# Shaping a nanobody against a bacterial DUF6841 protein

The target was a bacterial DUF6841 domain-containing protein, possibly a single domain of it. The site combined a helical face with neighbouring strands and loops, mixing hydrophobic side chains with polar ones.

Target sequence: MQFDSSISSENAQLIKKTMDLYHKGFIEKNIDEIVTRFSYPTFLIFGNTHKSLDNEGALRNFYSGLIDTLPQDYSYSKVVKSSVKLLDEQNSIVSNIFARYKKDDSEYHRSSALYLLRKDSNEWKIIGLISYELENYIEFT

Starting nanobody (VHH): DVQLQESGGGLVQAGGSLRLSCAASGSLASMRFTGWWRQAPGKEREFVARIDELGITDLADSVKGRFTISIDSAENTLALQMNRLKPEDTAVYYCFALDFDLYWGQGTQVTVSS

Folding the sequences together gives this model.
Amino acid sequence: MQFDSSISSENAQLIKKTMDLYHKGFIEKNIDEIVTRFSYPTFLIFGNTHKSLDNEGALRNFYSGLIDTLPQDYSYSKVVKSSVKLLDEQNSIVSNIFARYKKDDSEYHRSSALYLLRKDSNEWKIIGLISYELENYIEFT
Amino acid sequence: DVQLQESGGGLVQAGGSLRLSCAASGSLASMRFTGWWRQAPGKEREFVARIDELGITDLADSVKGRFTISIDSAENTLALQMNRLKPEDTAVYYCFALDFDLYWGQGTQVTVSS
Repeated sequence: MQFDSSISSENAQLIKKTMDLYHKGFIEKNIDEIVTRFSYPTFLIFGNTHKSLDNEGALRNFYSGLIDTLPQDYSYSKVVKSSVKLLDEQNSIVSNIFARYKKDDSEYHRSSALYLLRKDSNEWKIIGLISYELENYIEFT
Repeated sequence: DVQLQESGGGLVQAGGSLRLSCAASGSLASMRFTGWWRQAPGKEREFVARIDELGITDLADSVKGRFTISIDSAENTLALQMNRLKPEDTAVYYCFALDFDLYWGQGTQVTVSS
């Protein structure tokens, strides 16, 4: 076995911590908390567009734009599905479905995102994000 | 830098229809989001509609069933079809586009008379 089960469990918890803080940052509209979950350079892919962002300033602009264009009745988001794959000791992938809700708890948006993470010291950082079609959601086994 | 220019605003009677257009200097099909906000005199800016890079749309409850948002990729224009207009739809309408930065148009006036 290439990975000790206790090391794999520890990394799963650390990856979950990174993703939980990232999502909490978005819900709270705390851009500082969002951008500190990433390592740079990091890449973003959506539709026919991809870009490598060299610093947190560029990522801050992107998330500021997302937050500034949220509907005024936006209330919260939830991770509806999450799947994690540890590729090796330093690399992992997270596949999420998240949904956004109005103040009356009705769901108005749902999408899939794939995150590439690398371990930096004792913390996992996001280095890539792919927004993709919900019907193509990837679940790891 | 993406530049956005709205057109199609004007005066219309209640119950009427109006179609807003937004032309862009960059590809709208490549945007994370494109959409419309509006601002009535003395009121805060209000979300109207948006469309994402996958074509998924989101509309404010106040306009659902009356407004439709679409992108014409061939013409590179964002459209807002506004039907069954009400006096409370009177506002300046702004298109926006988000790639890695957020861009706004200059706005176009829509006035709905009773």

All structures and binding effects were computed, and none was measured. Each round mutated the best design so far, called the template. Numbering is sequential along each chain and follows no antibody scheme.

## Round 1: Arg32 to His

Mutating Arg32 to His in CDR1 sent computed binding sharply down. The arginine had rested against the target's Phe46 and Phe62, whereas the variant could not be placed reliably. A short, rigid ring may fit poorly against this aromatic pair.

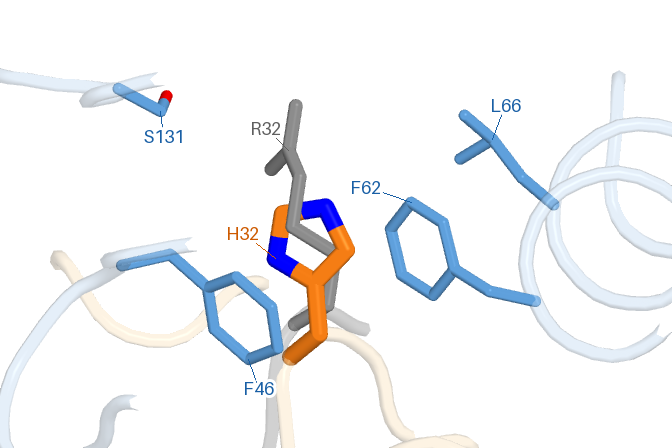
Arg32 to His near target Phe46, Phe62, Leu66 and Ser131, with the old side chain gray, the new one orange and target residues blue. Only one of the repeated predictions is pictured each time, with dashes for its possible hydrogen bonds; the discussion ignores those that don't recur across predictions.

## Round 2: Positions 52, 96, 99 and 102

Asp52 to Tyr in CDR2, with Phe96 to Leu, Asp99 to Asn and Leu102 to Arg in CDR3, was predicted to be very harmful. In the template, both aspartates only grazed the target, while Phe96 and Leu102 covered its helix at Thr69. Disturbing that cover may have mattered, but no dependable complex emerged to show it.

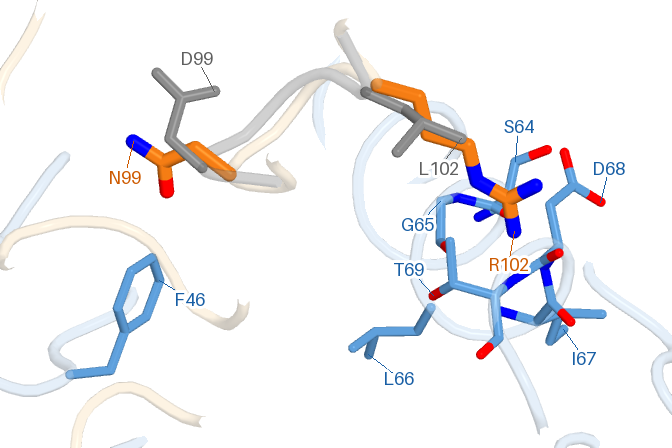
Leu102 to Arg and Asp99 to Asn, overlaid on the template's pose near target Phe46, Gly65 and Thr69.

## Round 3: Positions 30, 98, 101 and 102

Ser30 to Thr in CDR1, with Leu98 to Asn, Asp101 to Asn and Leu102 to Pro in CDR3, had a strongly negative predicted effect. The two leucines had lain over target Gly65, Leu66 and Thr69. An amide and a backbone-constraining proline could spoil that nonpolar fit, although the variant's placement was uncertain and the mutations cannot be judged separately.

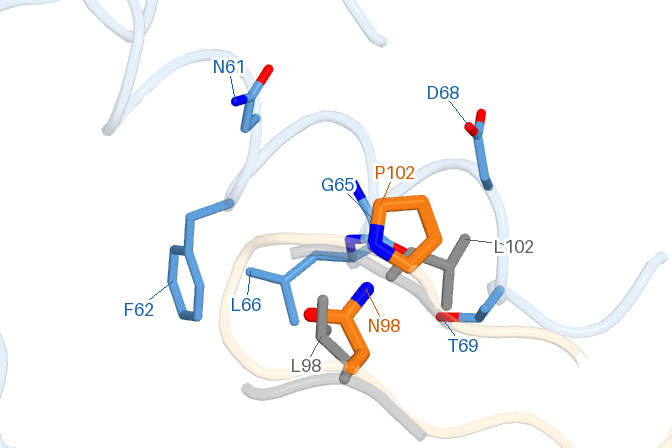
Leu98 to Asn and Leu102 to Pro, overlaid on the template's pose near target Gly65, Leu66 and Thr69.

## Round 4: Ala29 to Leu

Ala29 to Leu in CDR1 left computed binding about level and was not kept. The alanine had no steady partner and the leucine merely brushed target Asn48, so the extra bulk apparently found little to bury itself against.

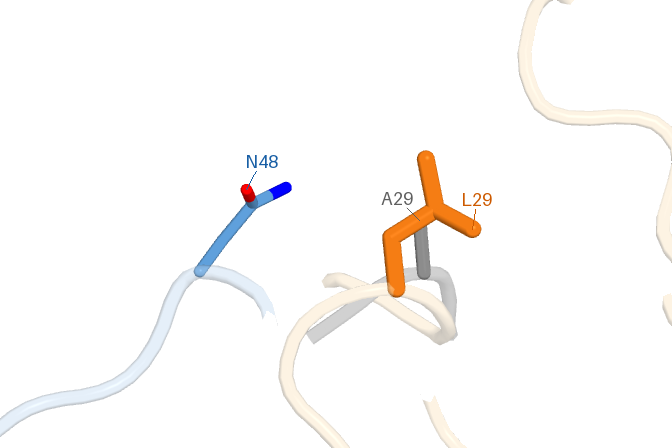
Ala29 to Leu beside target Asn48.

## Round 5: Positions 54, 58, 96 and 102

Computed binding went far down with Leu54 to Tyr and Asp58 to Gly in CDR2, plus Phe96 to Arg and Leu102 to Phe in CDR3. The original CDR2 pair had touched target Tyr132, Glu133 and Tyr108, and the CDR3 pair had met the helix. With both patches altered and no trustworthy structure, the cause stayed unresolved.

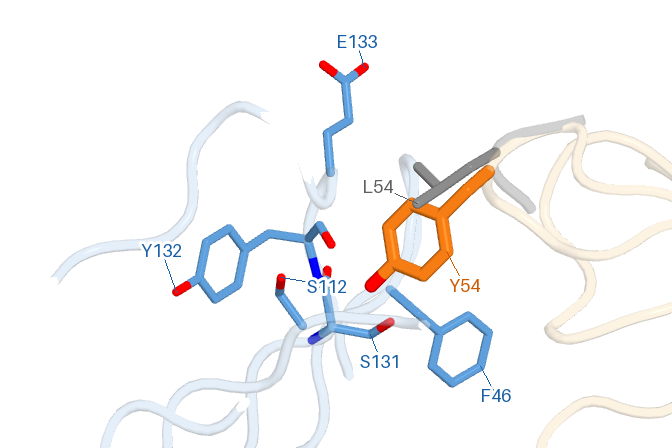
Leu54 to Tyr, overlaid on the template's pose near target Ser131, Tyr132 and Glu133.

## Round 6: Asp58 to Tyr

Asp58 to Tyr in CDR2 was predicted to improve binding, and this variant became the template. The aspartate had contacted target Tyr108; the tyrosine kept that partner and also reached Pro71. Aromatic rings sit well against proline, which plausibly explains the gain. Elsewhere, binder Trp37 met target Leu70 and binder Arg50 hydrogen-bonded to target His109, while binder Glu53 lost its bond to target Ser131.

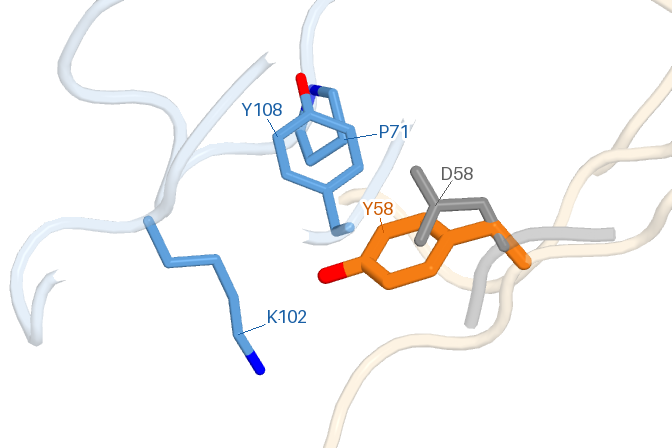
Asp58 to Tyr beside target Pro71, Lys102 and Tyr108.

## Round 7: Positions 53, 58, 99 and 102

Glu53 to Arg and Tyr58 to His in CDR2, with Asp99 to Tyr and Leu102 to Phe in CDR3, were predicted to impair binding severely. Binder Glu53 had leaned on target Phe46 and Gly47, and binder Asp99 had skimmed target Phe46 and Phe62. No convincing arrangement was found, leaving charge reversal, crowding in CDR3 and loss of the new tyrosine all as possible causes.

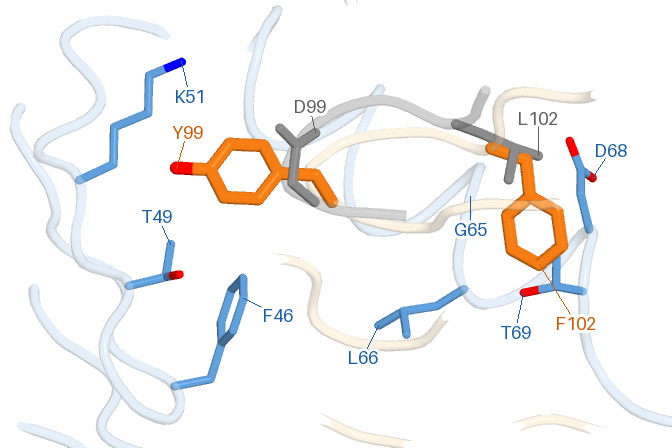
Leu102 to Phe and Asp99 to Tyr, overlaid on the template's pose near target Phe46, Gly65 and Thr69.

## Round 8: Leu54 to Phe

For Leu54 to Phe in CDR2, the predicted effect was strongly negative. The leucine had sat against target Glu133, and the variant had no reliable binding mode. This template may have accommodated the ring poorly, but the contacts do not explain so large a drop.

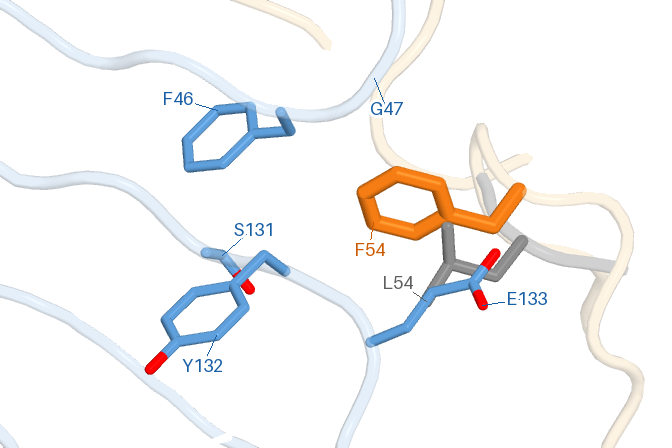
Leu54 to Phe near target Ser131, Tyr132 and Glu133.

## Round 9: Positions 30, 50, 53 and 58

Ser30 to Ala in CDR1, with Arg50 to Met, Glu53 to Ala and Tyr58 to Ile in CDR2, was predicted to be harmless but no improvement, so the template stayed. Hydrogen bonds from binder positions 30 and 50 to target Thr49 and His109 disappeared. However, the methionine took over target Pro71, the isoleucine lay against Tyr108 and His109, and binder Asp52 bonded to that histidine. Gains and losses seem to have cancelled.

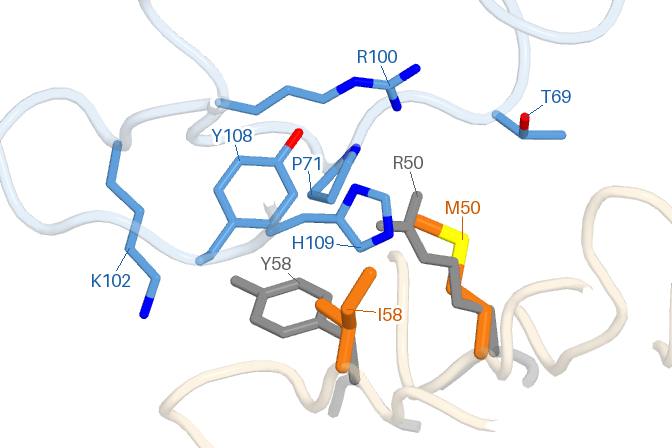
Tyr58 to Ile and Arg50 to Met near target Pro71, Tyr108 and His109.

## Round 10: Arg32 to Lys

With Arg32 to Lys in CDR1, computed binding went up, and the lysine was carried forward. The arginine had touched target Phe46 and Phe62 but lay near the target's positively charged Arg100. The lysine avoided that encounter, contacted target Phe46 and Gly47, and hydrogen-bonded to Ser131. The nearby binder loop also traded a backbone hydrogen bond with target Thr49 for bonds with Asn48. Relief of charge repulsion may have contributed to the gain.

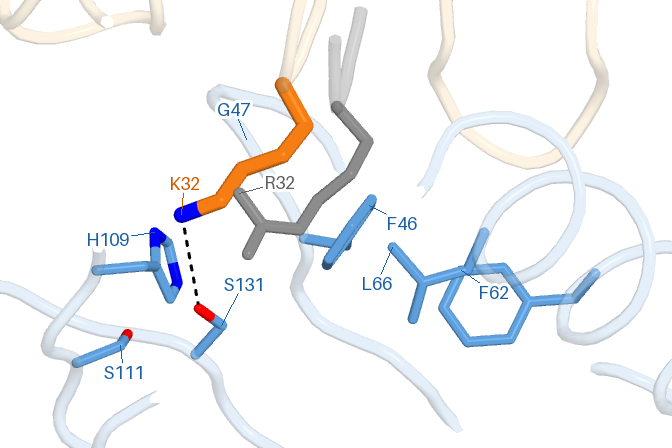
Arg32 to Lys among target Phe46, Gly47, Phe62 and Ser131.

## Round 11: Ser30 to Asp

The predicted effect of Ser30 to Asp in CDR1 was neutral, and the template was unchanged. Both residues made the same main-chain hydrogen bond to the backbone of target Asn48, which probably made the side chain unimportant.

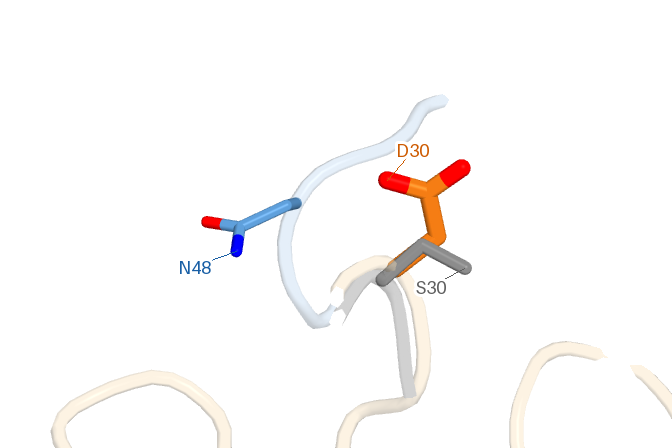
Ser30 to Asp beside target Asn48.

## Round 12: Positions 30, 33, 54 and 101

Ser30 to Asp and Phe33 to Leu in CDR1, Leu54 to Phe in CDR2 and Asp101 to Asn in CDR3 together had a positive predicted effect, and all entered the template. Binder position 30 moved its backbone hydrogen bond from target Asn48 to Thr49, and position 33 exchanged target His109 for the nonpolar Leu66. The new Phe54 spread across target Ser131, Tyr132 and Glu133, where leucine had met only Glu133. Binder Asn101 preserved the hydrogen bond to target Asn61, and binder Lys32 gained contact with target Phe62 and Leu66.

Leu54 to Phe alone had been predicted to be very harmful in round 8, so its effect appears to depend on its surroundings. Perhaps the smaller Leu33 or the earlier switch to Lys32 let the ring settle, but no single mutation can take the credit.

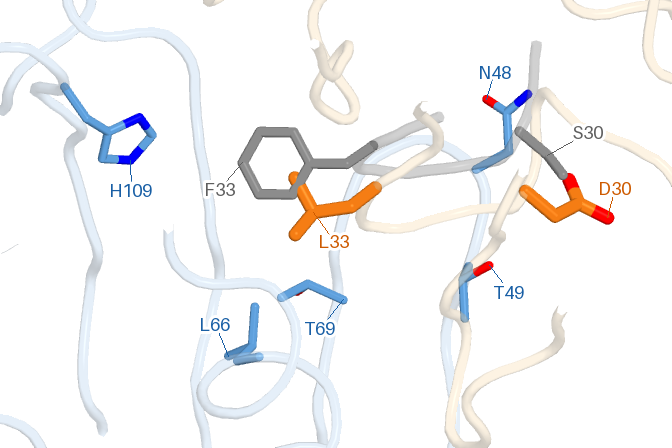
Ser30 to Asp and Phe33 to Leu near target Asn48, Thr49, Leu66 and His109.

## Round 13: Leu98 to Ala

Leu98 to Ala in CDR3 drove computed binding steeply down. The leucine had covered target Gly65 and Leu66, and without it the nanobody could not be docked with confidence. Glycine leaves a hollow on a helix surface, which alanine was probably too short to fill.

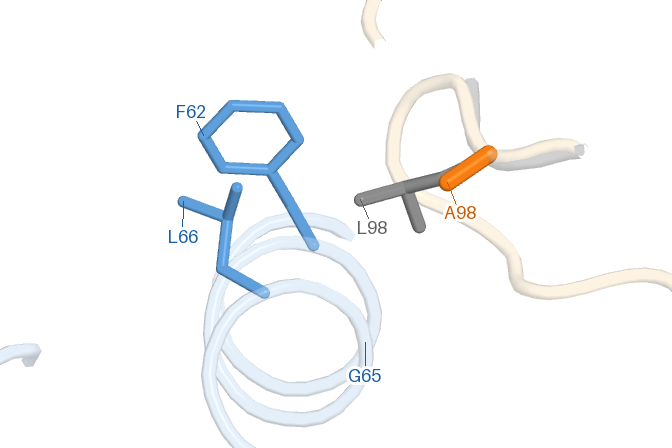
Leu98 to Ala, overlaid on the template's pose near target Phe62, Gly65 and Leu66.

## Round 14: Positions 54, 58, 100 and 102

Phe54 to Val and Tyr58 to Met in CDR2, with Phe100 to Trp and Leu102 to Ser in CDR3, were predicted to impair binding greatly. Binder Phe100 had nestled among target Leu44, Phe46, Thr49, Lys51, Leu53 and Phe62. Tryptophan may have been too large there, but the other mutations also replaced packing side chains, and the resulting structure was too uncertain to interpret.

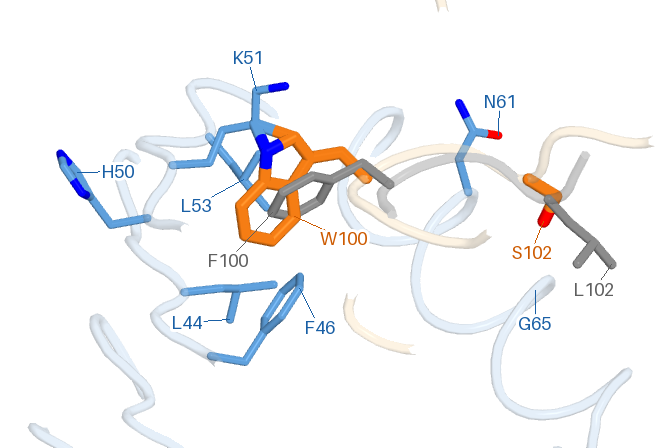
Phe100 to Trp and Leu102 to Ser near target Leu44, Phe46, Leu53 and Gly65.

## Round 15: Lys32 to Leu

Computed binding held steady with Lys32 to Leu in CDR1, and the template kept its lysine. The leucine retained target Phe46 and Phe62 but gave up Leu66 and the hydrogen bond to Ser131. This suggests that aliphatic packing against the aromatic pair mattered more than the charge or that bond.

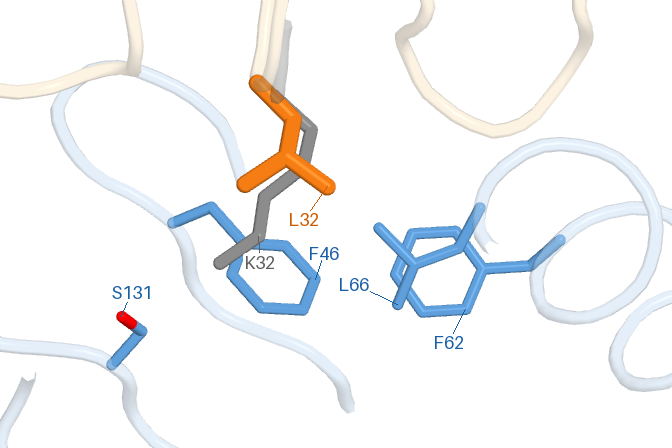
Lys32 to Leu near target Phe46, Phe62, Leu66 and Ser131.

## What this target wants

The best design came from round 12, with computed binding far above that of the start. It carried Ser30 to Asp, Arg32 to Lys, Phe33 to Leu, Leu54 to Phe, Asp58 to Tyr and Asp101 to Asn.

Final sequence: DVQLQESGGGLVQAGGSLRLSCAASGSLADMKLTGWWRQAPGKEREFVARIDEFGITYLADSVKGRFTISIDSAENTLALQMNRLKPEDTAVYYCFALDFNLYWGQGTQVTVSS

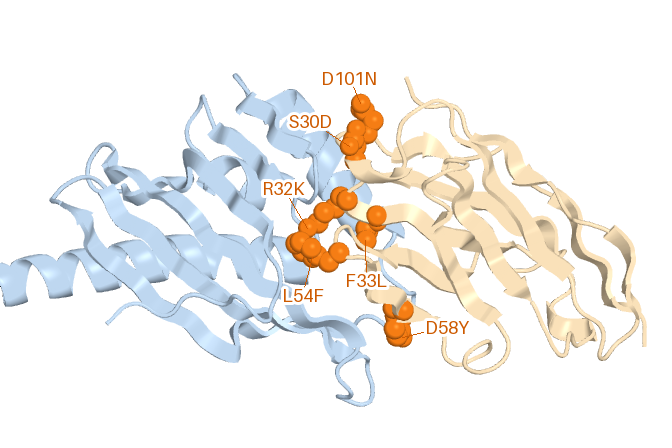
The final complex, with the target pale blue, the binder pale orange and side chains that differ from the start as orange spheres.

The predictions favor a hydrophobic CDR3, with Phe100 between the target's strands and helix, and Phe96, Leu98 and Leu102 over target Gly65, Leu66 and Thr69. The case for a substantial nonpolar side chain is firmest at position 98, the only one of these mutated alone. Every variant at position 102 also fared badly, though always alongside other mutations.

At binder position 32, they favor lysine or leucine against target Phe46 and Phe62. At position 58 they prefer tyrosine to aspartate, spanning target Pro71 and Tyr108, while the framework's Trp37 and Phe47 add packing on target Thr69 and Pro71. Binder Phe54 is supported only in the company of Lys32 and the other round 12 mutations, whereas positions 29 and 30 look tolerant.

The predictions argue against histidine at binder position 32, shortening Leu98, and replacing several of the binder's packing residues together with Leu102.